A minibinder against a bacterial polymer-forming cytoskeletal protein

The binder covers a surface built mostly of beta strands on a bacterial polymer-forming cytoskeletal protein. Glycine, alanine, threonine and histidine line one face, beside a C-terminal stretch rich in aromatic residues.

Target sequence: MKYGVDYIDGVEVPQLVITEDFVIKGEHRGTVHVESGTLTIQGELHGTLDIQKGAKVIISGEQHGTVSVASGAEVIVYGELHGTTIINCESVVIVEEGGKLAGTLKNEGQLIIRGVFGGAQSGNGKLVLEENGQIKQPIIKNGISYYKWD

Starting binder, 83 residues: DGNTIHAFLSENYVKVIINEGNEFYVPRPGLDYKKIKRELYKLLKKVKDKKERKELEELVEEFLEELKEFLEEVRRKRKKKKQ

A model of the two together, with the target as the first chain:
Amino acid sequence: MKYGVDYIDGVEVPQLVITEDFVIKGEHRGTVHVESGTLTIQGELHGTLDIQKGAKVIISGEQHGTVSVASGAEVIVYGELHGTTIINCESVVIVEEGGKLAGTLKNEGQLIIRGVFGGAQSGNGKLVLEENGQIKQPIIKNGISYYKWD
Amino acid sequence: DGNTIHAFLSENYVKVIINEGNEFYVPRPGLDYKKIKRELYKLLKKVKDKKERKELEELVEEFLEELKEFLEEVRRKRKKKKQ
Repeated sequence: MKYGVDYIDGVEVPQLVITEDFVIKGEHRGTVHVESGTLTIQGELHGTLDIQKGAKVIISGEQHGTVSVASGAEVIVYGELHGTTIINCESVVIVEEGGKLAGTLKNEGQLIIRGVFGGAQSGNGKLVLEENGQIKQPIIKNGISYYKWD
Repeated sequence: DGNTIHAFLSENYVKVIINEGNEFYVPRPGLDYKKIKRELYKLLKKVKDKKERKELEELVEEFLEELKEFLEEVRRKRKKKKQ
């Protein structure tokens, strides 16, 4: 087994490995490794998403959890990306119109926003707003950041 | 330095991120104060350092007060739409 296991409802489940084009239509719980090809998430993914060099992910549904985008990888978001997103150098995340990145960002690569970004960010990467792109500002009270979404 | 809470509040869900990687998501149906409080305290139990945990408990208590107001607002909004 190249990767570990997840424990889901007390059951040991092998982590999912994607090496060619694949579509998640329903709910998937657990860690997903995208080694190559294109993963399309139409449904919901609850878990860590590890996107490796040269791989591509298209999110038309929802991602909840940590997303790690390796150098040379690409993510396109039409739906919603929640949780922590890590963009490594020479990688790119594109939030298309209607898409939403709602969570914490560590950006050492490039984030292109044509939809909405709302969350904390760090890193030395680029954040590029393209036509209609918006950055939603939090209300900060006593060290707590509040992002109110409609 | 210090602990952070990032709260994403919507009429359809609540998502909370405490520091890095400690997070939960509660969607409708079942979006209520008790469930969110339970999830928050589950995350607090994972914090081993007593000083850090006490600081986070103070932030969590502050968040819970704001959450009450938010959830009440959502409830009023839904009641208004049904009329």

The binder's first strand pairs with the backbone of target S145, Y147 and W149, its next two strands cover the adjoining face, and its second helix meets the stretch from target K141 to Y146. All structures and outcomes here come from computation, and none is measured. Each mutant is made from and compared with the best design so far, called the reference. Replacements are always in the binder.

1. F63->Q + E66->K alters two helix residues that rest on target Y146, with E66 also forming a salt bridge to target K141. The predicted hold on the target is far looser. The model cannot place this mutant reliably. Lost hydrophobic contact and charge repulsion are both plausible causes.

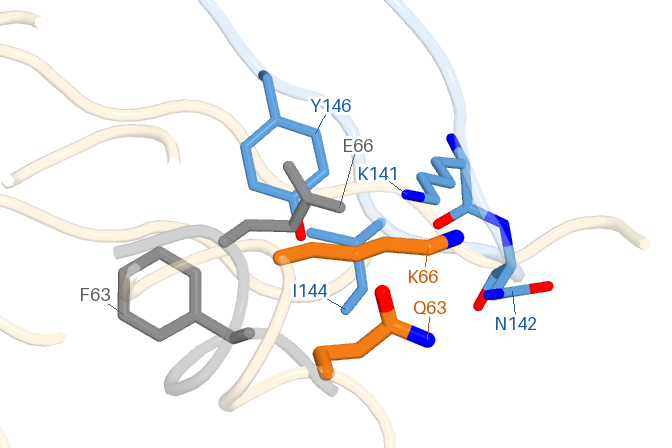
F63->Q + E66->K overlaid on the reference pose near target K141 and Y146, with old side chains gray, new ones orange and target residues blue. The close-ups each come from a single predicted structure, whose polar contacts are dashed; only those that persist from model to model count as bonds in the text.

2. H6->F replaces a first-strand histidine touching target A120, S145 and Y147. The computed interaction loses strength against the reference. Phenylalanine keeps the same neighbors, so the contacts do not explain the loss, though histidine's polarity may matter.

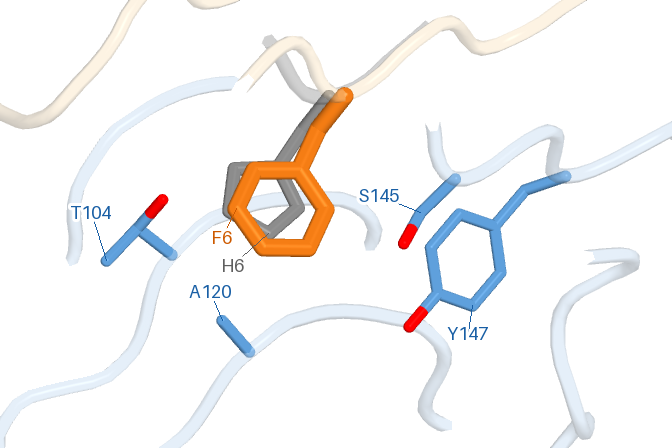
H6->F among target T104, A120, S145 and Y147.

3. In I5->L + F24->V, the isoleucine touches target I144 and pairs with the S145 backbone, while the third-strand phenylalanine has no lasting target contact. Our model suggests that the pair greatly enhances recognition. L5 keeps the same partners, V24 remains unengaged, and binder H6 now reaches target T104. The strand may sit better, but neither replacement can be credited alone. This becomes the reference.

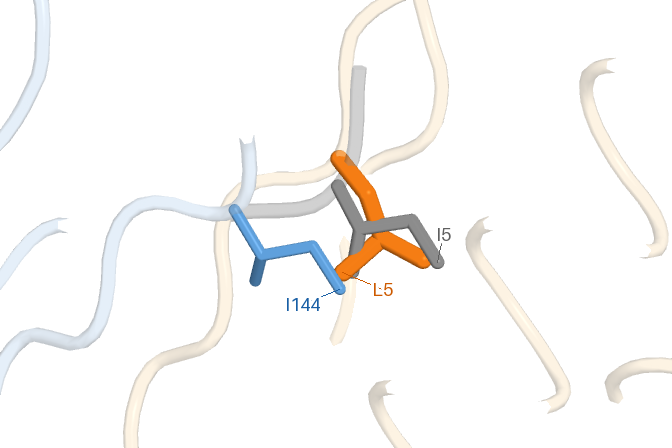
I5->L beside target I144.

4. Y13->D replaces a second-strand ring lying against target H82. It is predicted to be a strongly affinity-reducing change. Aspartate finds no steady partner, and binder H6 and I17 lose target T104. The large ring probably helps seat the sheet in a way a short, charged side chain cannot.

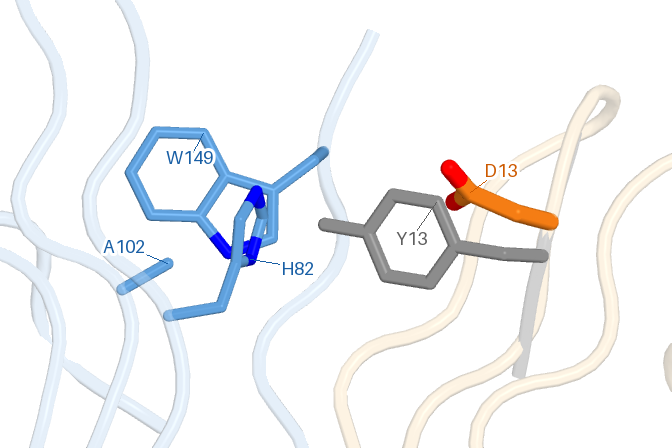
Y13->D with target H82, A102 and W149.

5. H6->Q + S10->V changes a histidine touching target T104 and A120 and a serine touching target W149. The modelled hold is much looser. Q6 meets target S145 instead, V10 stays on W149, and binder F8 and K15 lose target A102. Histidine may again be missed, although the valine could contribute.

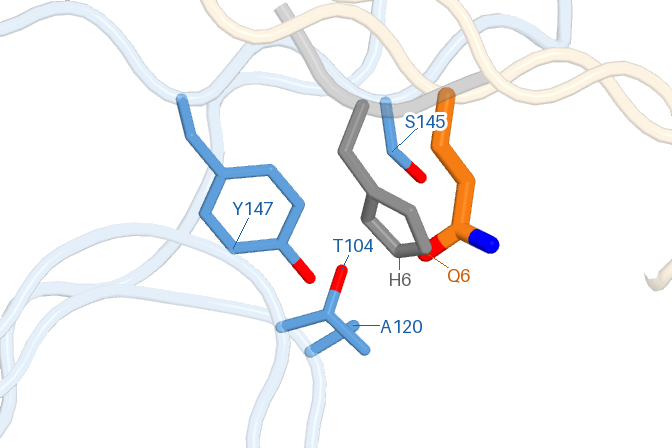
H6->Q among target T104, A120, S145 and Y147.

6. In F8->S + E62->Q, the first-strand phenylalanine nestles among target A102, G103, G119, Y147 and W149, and the helix glutamate hydrogen-bonds to target N142. The predicted interaction loses a great deal of strength. No dependable binding arrangement emerges. Serine presumably cannot fill the space above these small target residues, but the effect of losing the charge is not separable.

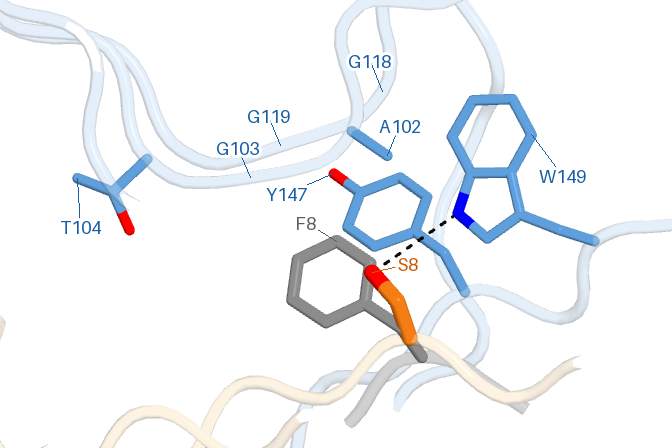
F8->S amid target A102, G103, G119, Y147 and W149.

7. K15->R replaces a second-strand lysine that hydrogen-bonds to target H82 and the backbone of target A102. Our model suggests that it enhances recognition. Arginine lies against target H82 and G83 and hydrogen-bonds to target H64. Its longer reach and flat guanidinium group likely suit this shallow patch. The mutant becomes the reference.

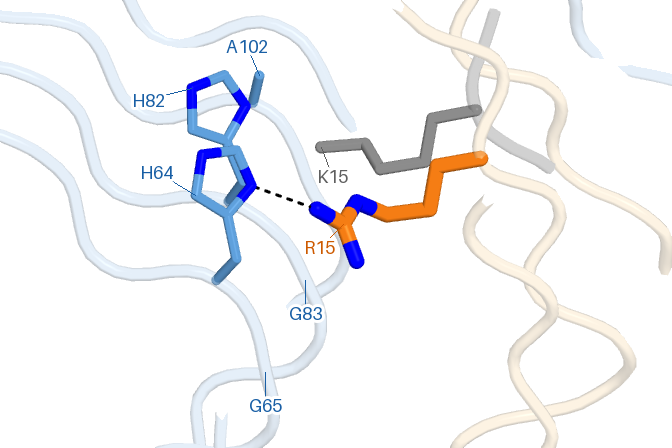
K15->R with target H64, H82, G83 and A102.

8. F8->L + L9->V changes the ring touching target A102, G103, G119 and Y147, and a neighbor that touches target K148 and pairs with the target backbone. The computed change is strongly affinity-reducing. V9 keeps its contacts, whereas L8 reaches target W149 but neither glycine, and binder Y13 leaves target H82. Leucine may cover the flat surface poorly, though valine could share the cost.

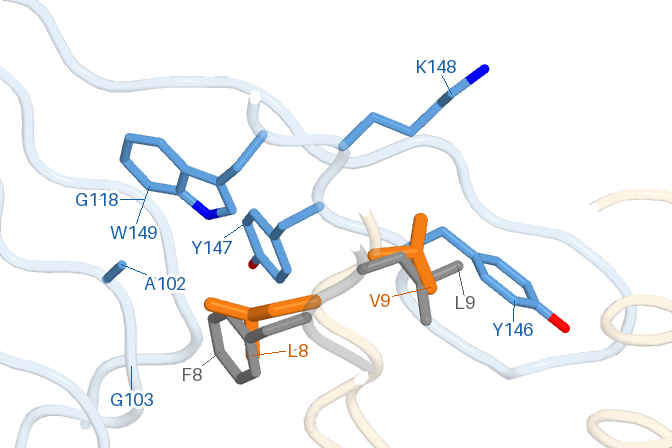
F8->L + L9->V near target A102, G103, Y147, K148 and W149.

9. L59->G removes a helix side chain resting on target I144. The predicted hold is neither tighter nor looser. Glycine only grazes I144, which suggests that this contact is dispensable. The reference keeps L59.

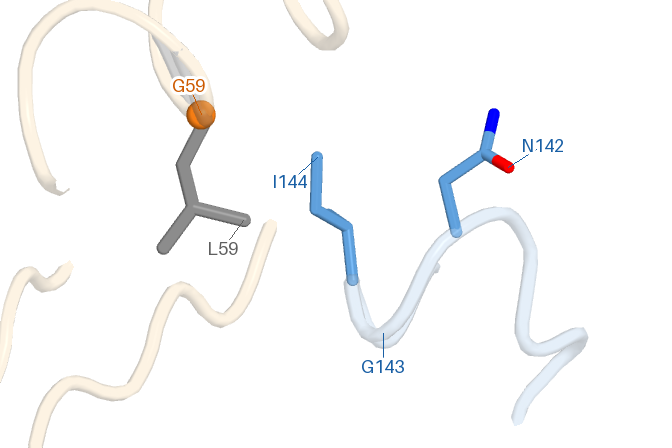
L59->G beside target N142, G143 and I144.

10. In L9->A + E20->Q, the leucine touches target K148 and the second-strand glutamate just brushes target S122. The modelled interaction loses much of its strength. A9 retains the backbone pairing but loses K148, while Q20 hydrogen-bonds to S122. One reading is that position 9 needs side-chain bulk too, but the replacements are not tested separately.

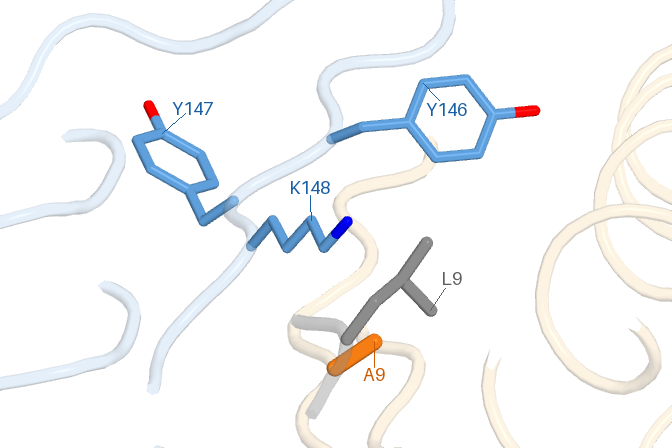
L9->A beside target Y146, Y147 and K148.

11. F8->L + E23->A changes the ring over target G103 and G119 and a third-strand glutamate that skims target G65, G83 and T84. Our model suggests that this severely hinders recognition. It yields no trustworthy complex. Suspicion falls on losing F8, since every mutant lacking it fares badly, though each carries a second replacement.

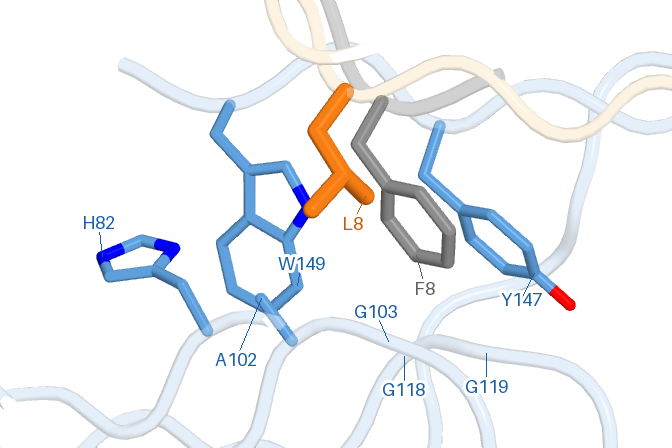
F8->L amid target A102, G103, G119, Y147 and W149.

12. In A7->R + E62->Q, the alanine sits in the paired strand against target Y146, and the glutamate contacts target N142 and I144. The predicted change is strongly affinity-reducing. The binder's placement is again uncertain. Arginine may crowd the strand pairing, but E62->Q is shared with mutant 6 and could also be responsible.

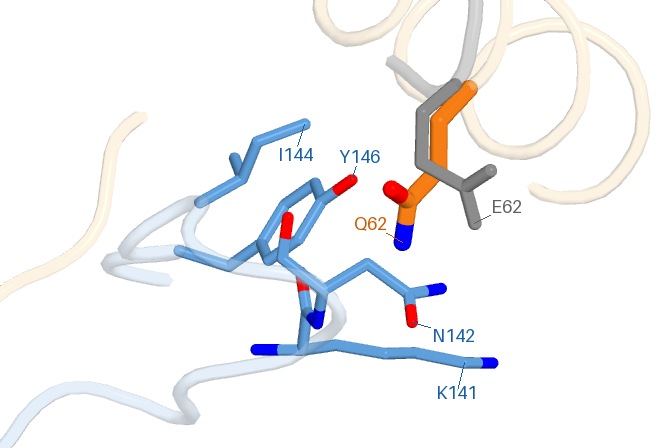
E62->Q overlaid on the reference pose near target K141, N142, I144 and Y146.

13. E66->D shortens the acid that contacts target K141 and Y146. The computed hold stays about the same. Aspartate preserves the salt bridge and adds a hydrogen bond to Y146, while binder L59 loses target I144. Charge seems to matter more than length here. The reference is unchanged.

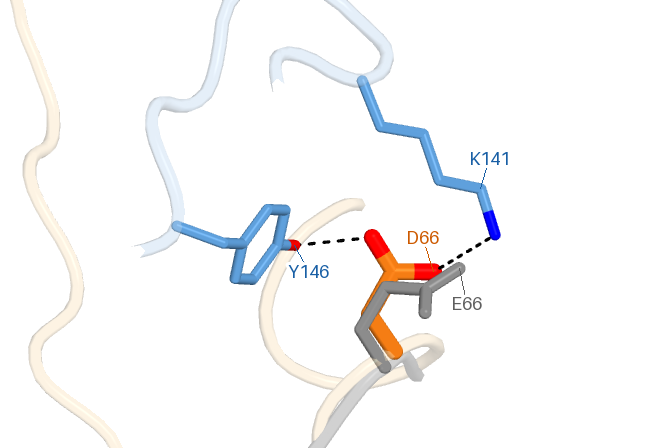
E66->D with target K141 and Y146.

14. E23->S replaces the glutamate in glancing contact with target G65, G83 and T84. The predicted interaction keeps the strength of the reference. Serine makes no persistent contact, so this position probably contributes little. The replacement is not carried forward.

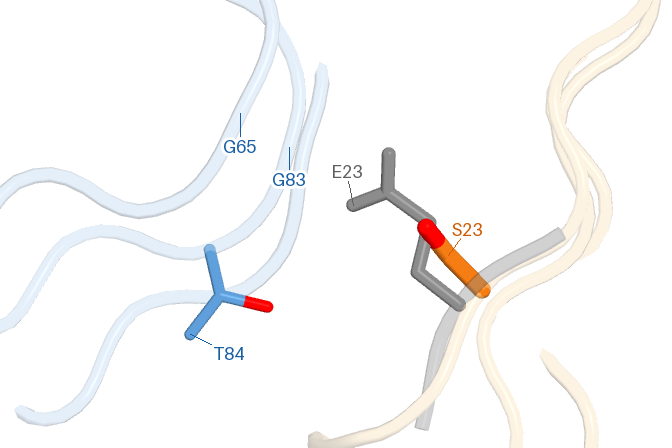
E23->S near target G65, G83 and T84.

15. In Y25->L + F63->I, the third-strand tyrosine touches target H46 and hydrogen-bonds to target H64, and the phenylalanine touches target Y146. Our model suggests that the pair hinders recognition. L25 loses both histidines, while I63 keeps Y146 and adds target I144. The missing tyrosine is therefore the likelier cause, though this is unproven.

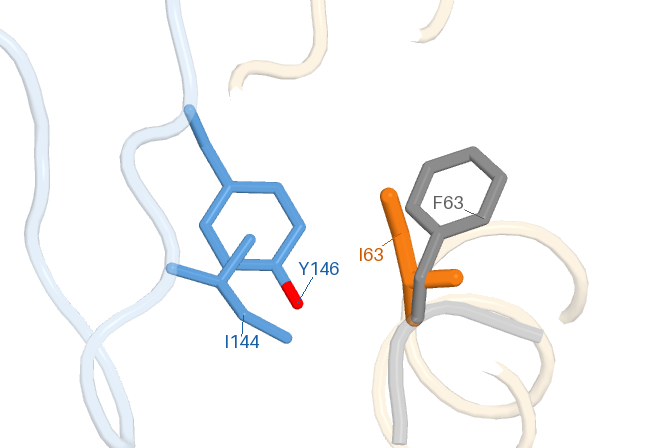
F63->I beside target I144 and Y146.

16. E20->L + F63->L changes the glutamate brushing target S122 and the ring on target Y146. The modelled change is affinity-enhancing. L20 has no steady partner, L63 touches target I144 and Y146, and binder H6 gains hydrogen bonds to target T104 and Y147, although F8 loses target G103 and G119. Leucine may fit well between I144 and Y146, but either replacement could drive the gain. This becomes the reference.

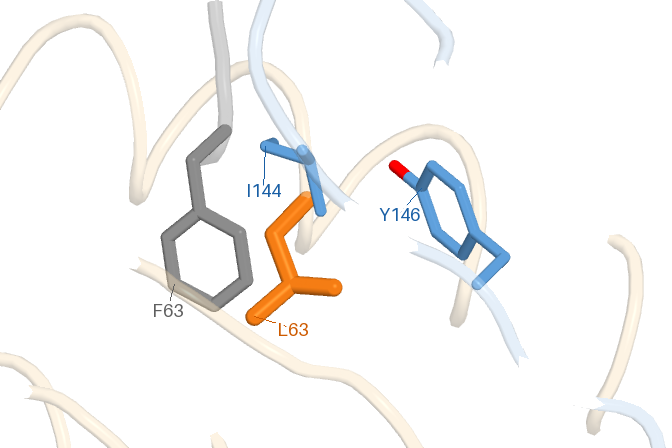
F63->L beside target I144 and Y146.

17. In L9->F + L59->V, L9 touches target Y146 and pairs with the backbone of target Y147 and W149, while L59 touches target I144. The predicted hold is looser. The binder shifts: F9 meets target K148 but loses its backbone bonds, binder N3 and L5 pair with target S145 and Y147, and V59 touches target K141 and I144. Since position 59 tolerates even glycine, the bulky ring is the likelier reason the strand slips.

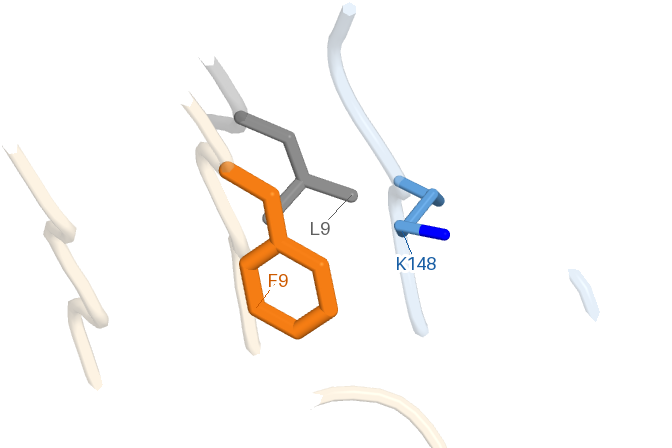
L9->F near target K148, with the reference binder overlaid on the new pose.

The best design is mutant 16, carrying I5->L + K15->R + E20->L + F24->V + F63->L. It is predicted to bind far better than the starting binder, with a confidently modelled interface.

Final binder: DGNTLHAFLSENYVRVIINLGNEVYVPRPGLDYKKIKRELYKLLKKVKDKKERKELEELVEELLEELKEFLEEVRRKRKKKKQ

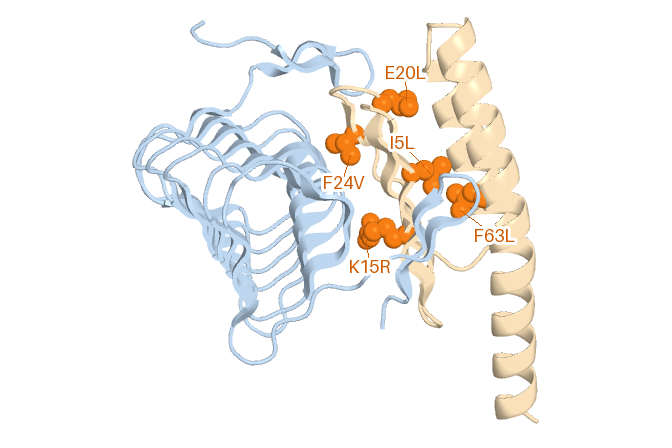
The final complex, with the target pale blue, the binder pale orange and side chains that differ from the start as orange spheres.

The predictions favor a first strand paired through binder positions 5, 7 and 9 with target S145, Y147 and W149. Along it they favor leucine at 5 and 9, histidine at 6, a small residue at 7 and an aromatic ring at 8, though only the histidine is tested alone. Elsewhere on the binder's sheet, they favor tyrosine at 13, arginine at 15 and probably tyrosine at 25. On its helix, the preferred design has a hydrophobic leucine at 63 against target I144 and Y146, glutamate at 62 by target N142, and an acid at 66 facing target K141. Binder positions 23 and 59 appear tolerant. The predictions discourage an acid at 13 or phenylalanine at 6 and, on the evidence of paired replacements, shrinking F8, enlarging A7, resizing L9 or reversing the charge at 66.